Q: The target is the ArnR1-like winged helix-turn-helix domain-containing protein from a Nitrososphaerota archaeon, possibly just one domain of it. Target sequence: MKNRSRTDIIVAILDTAMGGSSKTKIMYDAYVSYAQLKEYLSILIAKGLLEPIEEENLYKTTKKGMKFTRLCHYAGGLIGPLQELRN
The binder is an antibody Fv, a VH paired with a VL. Starting sequence: VH: QVQLVQSGAEVKKPGSSVKVSCRASGGTVGNLAFSWVRQAPGQGLEWMGGIYARLDFTHYAQKFQGRVTITADASTSTAYMELSSLRSEDTAVYYCARGRRYDRDTGKSNGKIFHYWGQGTLVTVSS VL: AIRMTQSPSSVSASVGDRVTITCRASQSVDDELAWYQQKPGKAPKLLIYSASTLQSGVPSRFSGSGSGTDFTLTISSLQPEDFATYYCQQGLYLPLTFGPGTKVDIK

In silico complex, binder last:
Amino acid sequence: MKNRSRTDIIVAILDTAMGGSSKTKIMYDAYVSYAQLKEYLSILIAKGLLEPIEEENLYKTTKKGMKFTRLCHYAGGLIGPLQELRN
Amino acid sequence: QVQLVQSGAEVKKPGSSVKVSCRASGGTVGNLAFSWVRQAPGQGLEWMGGIYARLDFTHYAQKFQGRVTITADASTSTAYMELSSLRSEDTAVYYCARGRRYDRDTGKSNGKIFHYWGQGTLVTVSS
Amino acid sequence: AIRMTQSPSSVSASVGDRVTITCRASQSVDDELAWYQQKPGKAPKLLIYSASTLQSGVPSRFSGSGSGTDFTLTISSLQPEDFATYYCQQGLYLPLTFGPGTKVDIK
């Protein structure tokens, strides 16, 4: 997972959290450090893409967040992986 | 059924700090998500920030970043808001506020719409 | 930050009148819109959430409508106890933002 864009990291976090995920599970499954995760969680919650469920110690991707990931996957499909373009 | 009880009114000098407490009681499962909203005399409502204490997560409005600190104590179900470097324009009633618990059926959480409000704490800053 | 505006800033009306207050957001807030009533010296009280859902215990003469950027609070038949200031608030984005308020005076 070298040289990921911010959008790639955001999509990874939102994909991990679709069913609700702990901070720790997001770190492992989306390959982010604790410092990165704190920053991204702040942004995602502030933009309405991720919702904290404090009672369960979870973060869950919102309907808006799911729409965002679908749009990002669609746009990525049009261009293809950056590595393929370098060939 | 959730009740929010705030600490009493305070009179402060410019340049000092104030710390307001808000204790939650009632409800079934302890959640520690609180927001602080202030209202200057004759003015509207202004969100200052909030905390999701169990998640160790805090947001501040940019206007107050650097001067406000919001904390919570899970053992007492109490939130605190401390505002430093007080000025006369900080004279206001300070409210704590909370939403209801997360509803899995609707997908709505308690952090951004306020079903419960404390009684308010008047902070007067005078020279 | 999402800018919220309200119209009118104040209104004087008679008991029994229909009162309509509008709220506008600078960008879409979906249905994440709340209305609060505040009487002098008291904390705000939630009336409407999710744009149109009436909070438990609020009289049915209050109703809310709208989505996206334009929202309306309606009091179908104004009562003497409805003297208050009314605030809208968007709950989608941080920082949370309130409208400037609409003062309703009873003639």
How does this design sit?

A: Every structure and outcome discussed here is computed; nothing has been measured. H: and L: mark the binder's heavy and light chains, numbered sequentially along each chain. In the model, the heavy chain covers an acidic stretch of the target, Glu51 to Glu56. H:Arg54 and H:Leu55 lie along it, H:Arg104 forms a salt bridge with target Glu56, and H:Phe57 rests on target Leu41 and Ile45. The light chain reaches target Ala46, Lys47 and Lys64 through L:Tyr93 and L:Leu94.

Q: The first trial combines three mutations: H:Leu32 to Ile in CDR-H1, H:Arg101 to Gly in CDR-H3 and L:Leu94 to Ala in CDR-L3. How does it do?

A: It ranks worse than the parent sequence, which stays in place. The listed contacts don't explain why. Position 32 keeps its backbone hydrogen bond to target Glu54, position 101 still only grazes target Glu55, and L:Ala94 keeps both its backbone pairing and its packing with target Ala46. The three changes can't be separated.

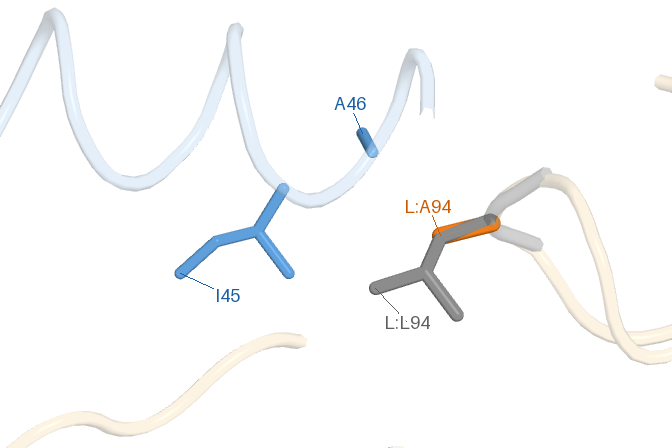
L:Leu94 to Ala beside target Ile45 and Ala46, with the old side chain in gray, the new one in orange and the target's residues in blue. Only one of the repeated predictions is pictured each time, with dashes for its possible hydrogen bonds; the text follows the consensus of the predictions, so the two can differ.

Q: What about H:Arg101 to Asn alone?

A: This mutation outperforms the parent sequence in silico and is carried forward. Arginine made only slight contact with target Glu55, whereas asparagine rests against it. Charge can't be the reason, since a positive side chain near a glutamate has been given up; perhaps the smaller polar one simply fits better here.

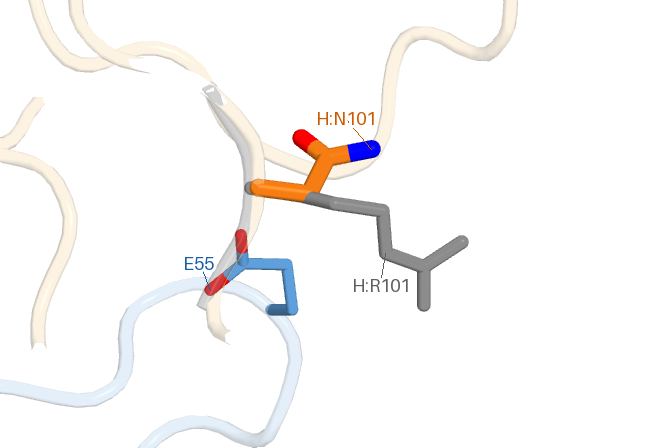
H:Arg101 to Asn, with target Glu55.

Q: Next, H:Ser109 to Val, also in CDR-H3?

A: It is predicted to be strongly damaging, so the parent sequence is unchanged. H:Ser109 sits against target Glu51; with valine, the model can't settle on a placement for the binder. A bulkier, nonpolar side chain may not suit the loop in its present surroundings.

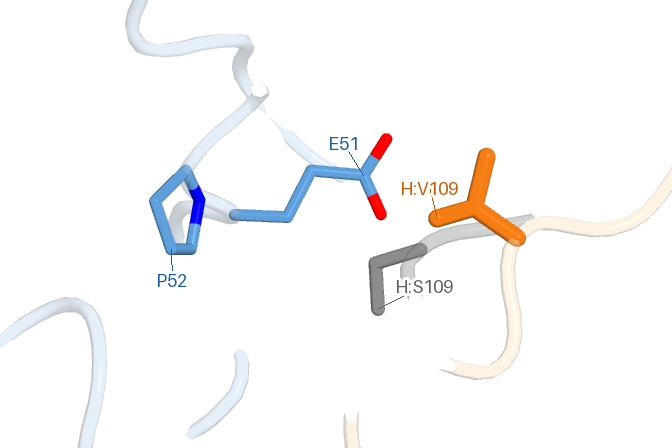
H:Ser109 to Val laid onto the earlier design's pose, with target Glu51 and Pro52.

Q: And H:Gly30 to Ser, H:Arg104 to Lys and H:Asn110 to Ser together?

A: The trio underperforms in silico and is dropped. H:Arg104 had a salt bridge with target Glu56, and H:Asn110 a hydrogen bond to target Glu55; neither replacement holds a steady contact. H:His59 also loses its hydrogen bond to the backbone of target Ser42 and its packing on Ile45. Lysine keeps the positive charge, so charge alone seems not to preserve the contact with Glu56, though the overall loss belongs to the group.

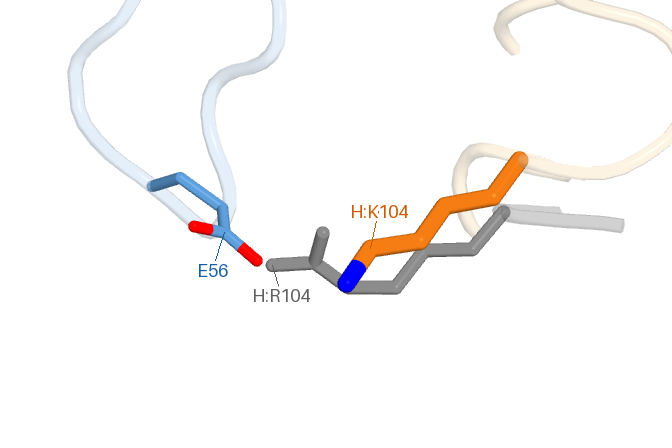
H:Arg104 to Lys, with target Glu56.

Q: Then H:Tyr52 to Lys and H:Leu55 to Ile in CDR-H2, with H:Tyr102 to Phe in CDR-H3?

A: The variant ranks far worse, and the parent sequence stays. H:Tyr52 covered target Pro52 and Glu54, H:Leu55 touched Pro52, Glu54, Asn57 and Tyr59, and H:Tyr102 lay on Ile53. No reliable pose remains. Losing the aromatic ring at position 52 may contribute, but this trial can't say which mutation matters most.

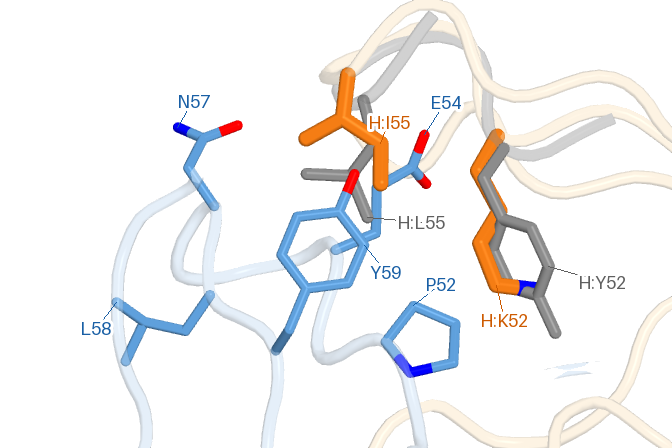
H:Leu55 to Ile and H:Tyr52 to Lys laid onto the earlier pose, with target Pro52, Glu54, Asn57, Leu58 and Tyr59.

Q: How about H:Asn31 to Tyr, H:Arg54 to Tyr and H:Arg104 to Lys?

A: By the model, this version is much less likely to bind, and it is set aside. H:Asn31 had a hydrogen bond to target Glu55, H:Arg54 lay along Glu54 and bonded to its backbone, and H:Arg104 paired with Glu56. The predicted complex is no longer well defined. Tyrosine at 54 removes a positive charge facing a glutamate, a plausible but unisolated cause.

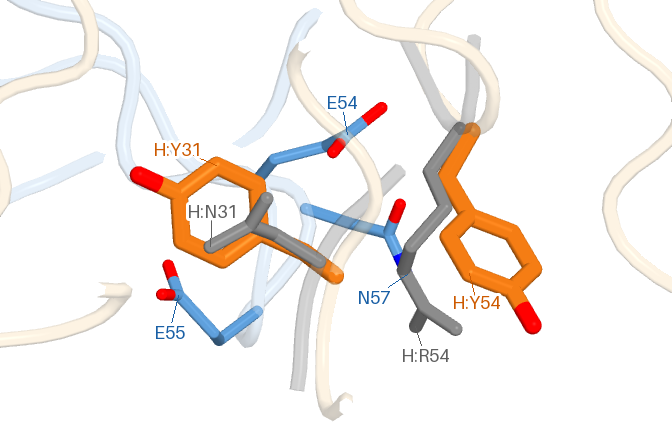
H:Arg54 to Tyr and H:Asn31 to Tyr laid onto the earlier pose, with target Glu54, Glu55 and Asn57.

Q: On the light chain, L:Asp30 to Arg in CDR-L1?

A: This single mutation is predicted to be severely damaging, and the parent sequence stands. L:Asp30 only skims target Lys64, yet the arginine version yields no dependable pose. The likely reason is charge: an acidic neighbor of a lysine becomes a basic one, which would repel it.

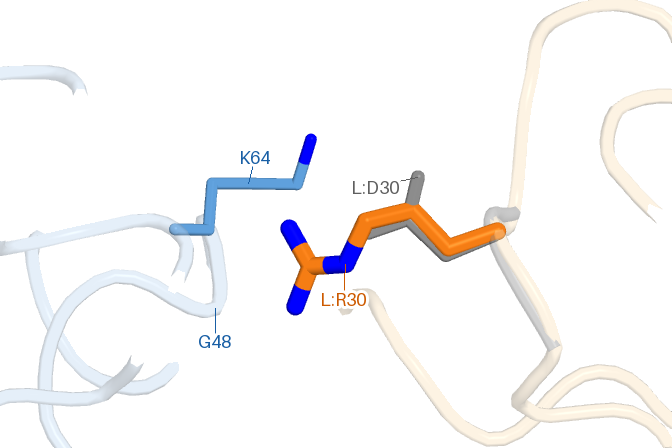
L:Asp30 to Arg laid onto the earlier pose, with target Gly48 and Lys64.

Q: What does H:Arg54 to Thr do by itself?

A: The modelled interaction gets much weaker, and the mutation is rejected. H:Arg54 contributes a backbone hydrogen bond to target Glu54, a side-chain bond to that residue's backbone, and packing against it. With threonine the pose is lost. Threonine is shorter and uncharged, so it probably can't replace arginine beside this glutamate.

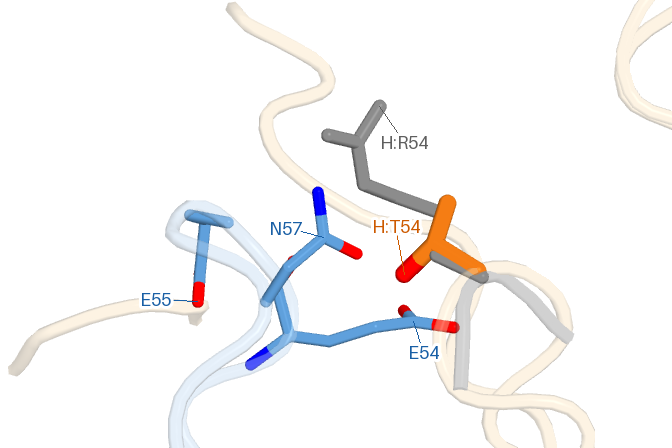
H:Arg54 to Thr laid onto the earlier pose, with target Glu54, Glu55 and Asn57.

Q: And H:Gly30 to Ser, H:Ala33 to Gly and H:Tyr52 to Thr?

A: Together they rank far worse, leaving the parent sequence as it was. H:Ala33 made a backbone hydrogen bond to target Glu54, H:Tyr52 covered Pro52 and Glu54, and H:Gly30 came only lightly near Glu55. The model finds no trustworthy arrangement afterwards. Threonine lacks tyrosine's broad aromatic surface, which may matter, but the blame is shared.

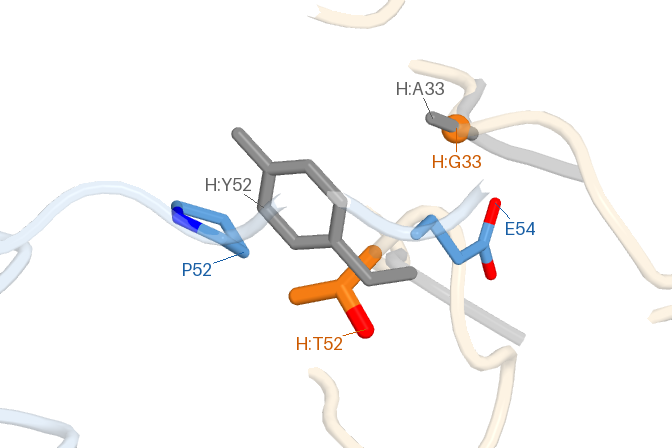
H:Tyr52 to Thr and H:Ala33 to Gly laid onto the earlier pose, with target Pro52 and Glu54.

Q: Now H:Phe57 to Ile, H:Asn101 to Arg and H:Ser109 to Val, all at once?

A: The combination outperforms in silico and becomes the new parent sequence. H:Ile57 keeps target Leu41 and Ser42 but trades Ile45 for Lys38. H:Arg101, back to its starting identity, now forms a salt bridge with Glu51 and also lies on Ile53. H:Val109 touches Glu51 and Lys60. H:Tyr52 gains a hydrogen bond to Glu51 and contact with Ile45, while H:Asn31 and H:Arg54 each give up a contact. The new opposite-charge pairing at Glu51 may help. No mutation earns sole credit, and valine at 109, so harmful alone in the earlier parent, is evidently tolerated in this context.

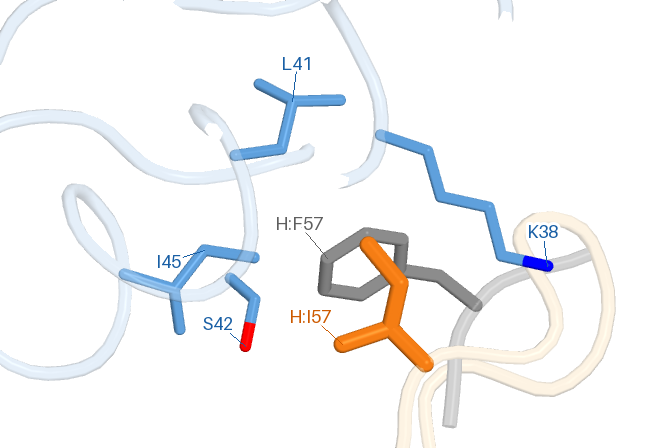
H:Phe57 to Ile, with target Lys38, Leu41, Ser42 and Ile45.

Q: From there, H:Thr28 to Arg, H:Arg54 to His and H:Arg101 to Met?

A: That set is predicted to be heavily damaging and is discarded, despite some new contacts. H:Arg28 gains a salt bridge with target Glu56, and H:His54 reaches Lys23, Asn57 and Tyr59. But H:His54 leaves Glu54, H:Met101 loses the salt bridge with Glu51, and H:Tyr52 loses its hydrogen bond there. Methionine has no charge to offer Glu51, which may be part of the cost.

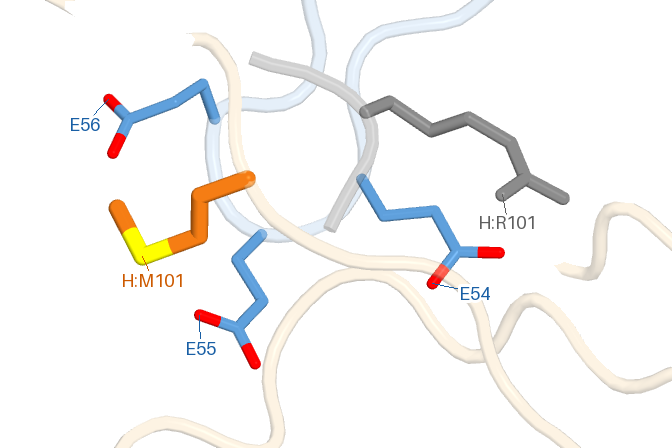
H:Arg101 to Met, with the old binder laid onto the new pose and target Glu54, Glu55 and Glu56.

Q: What if H:Tyr52 to Lys is tried alone?

A: It ranks far worse, so tyrosine stays. H:Tyr52 packs against target Ile45 and Pro52 and hydrogen-bonds to Glu51; the lysine version has no settled pose. A positive charge might seem welcome among glutamates, but lysine probably can't replace the aromatic packing.

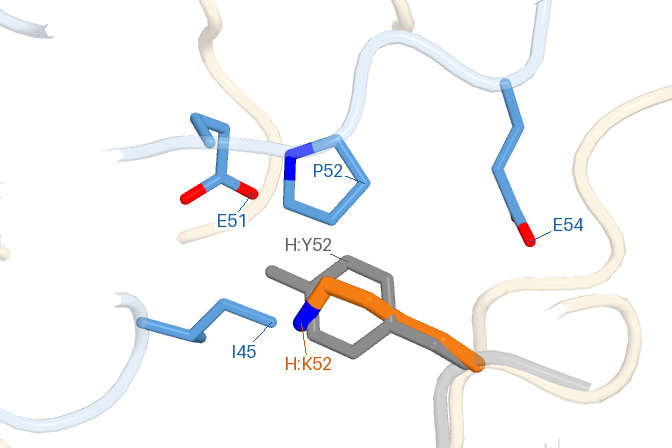
H:Tyr52 to Lys laid onto the earlier pose, with target Ile45, Glu51, Pro52 and Glu54.

Q: And H:Leu32 to Met?

A: It is predicted to be tolerated, ranking about level with the parent sequence, which is kept. The contact with target Glu54 is a hydrogen bond from the binder's backbone, present before and after, so swapping one nonpolar side chain for another probably changes little.

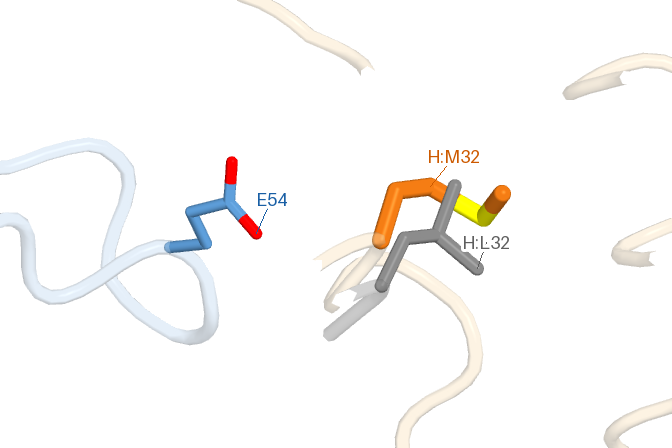
H:Leu32 to Met, with target Glu54.

Q: How do H:Asn31 to Leu, H:Arg54 to Gly and H:Leu55 to Tyr fare?

A: The model makes this version much less likely to bind, and it goes no further. H:Arg54 lay against target Glu54, H:Leu55 against Leu41, Pro52 and Tyr59, and H:Asn31 only brushed Glu54 and Glu55. The complex can't be placed with confidence. Glycine removes arginine's whole side chain, a likely contributor, though not an isolated one.

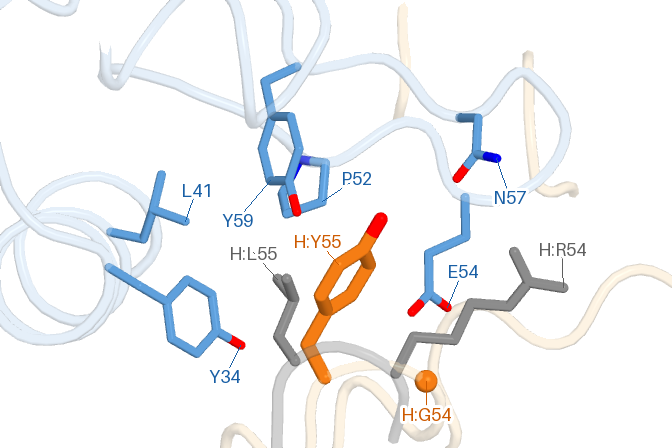
H:Leu55 to Tyr and H:Arg54 to Gly laid onto the earlier pose, with target Tyr34, Leu41, Pro52, Glu54, Asn57 and Tyr59.

Q: Finally, H:Ile113 to Pro, near the end of CDR-H3?

A: This mutation underperforms badly in silico, and the parent sequence remains. Position 113 has no steady target contact with either residue, but its neighbor H:Lys112 loses its hydrogen bond to the backbone of target Ile45, and L:Leu92 loses its packing on Lys64. Proline restricts the backbone, so it may disturb the loop that positions these neighbors.

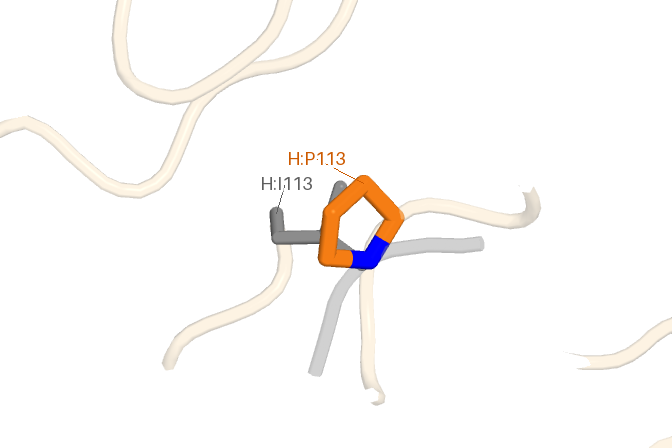
H:Ile113 to Pro, with no target residue close enough to be drawn.

Q: Which sequence is best overall, and what does this target want from a binder?

A: The best is the parent sequence set by the trial joining H:Ile57, H:Arg101 and H:Val109. It ranks far better than the start, from which it differs only at positions 57 and 109. Final sequence: VH: QVQLVQSGAEVKKPGSSVKVSCRASGGTVGNLAFSWVRQAPGQGLEWMGGIYARLDITHYAQKFQGRVTITADASTSTAYMELSSLRSEDTAVYYCARGRRYDRDTGKVNGKIFHYWGQGTLVTVSS VL: AIRMTQSPSSVSASVGDRVTITCRASQSVDDELAWYQQKPGKAPKLLIYSASTLQSGVPSRFSGSGSGTDFTLTISSLQPEDFATYYCQQGLYLPLTFGPGTKVDIK

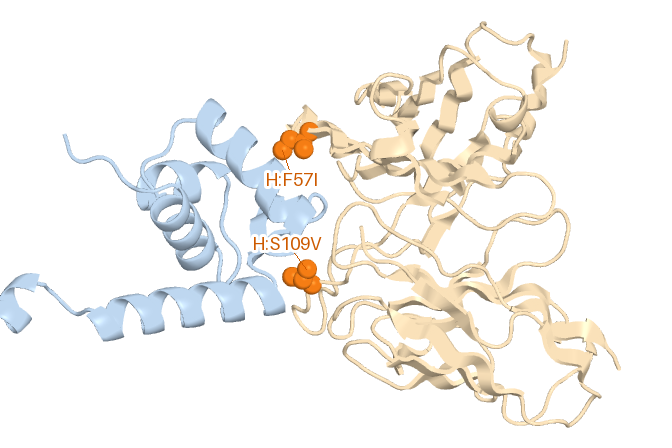
The whole final complex, target in pale blue and binder in pale orange, with the side chains that differ from the start as orange spheres.

The predictions favor positive side chains facing the target's glutamates. Arginine at H:54 is the clearest case: threonine alone fails, and tyrosine, histidine and glycine all fail in company. Arginine also looks preferable to lysine at H:104, though only grouped trials test this. H:101 depends on context, since asparagine beat arginine early, yet arginine returned in the winning combination.

Between the charges, the target offers a nonpolar surface at Leu41, Ile45, Pro52 and Ile53. Tyrosine at H:52 suits it, and lysine there is costly even alone. Leucine at H:55 and isoleucine at H:57 also fit, with less certainty about each one's share. Near target Lys64, keep the acidic L:Asp30 and avoid adding positive charge. H:32 can vary modestly, because its contact comes from the backbone. Proline at H:113 is best avoided, and valine at H:109 is favored only alongside its partners.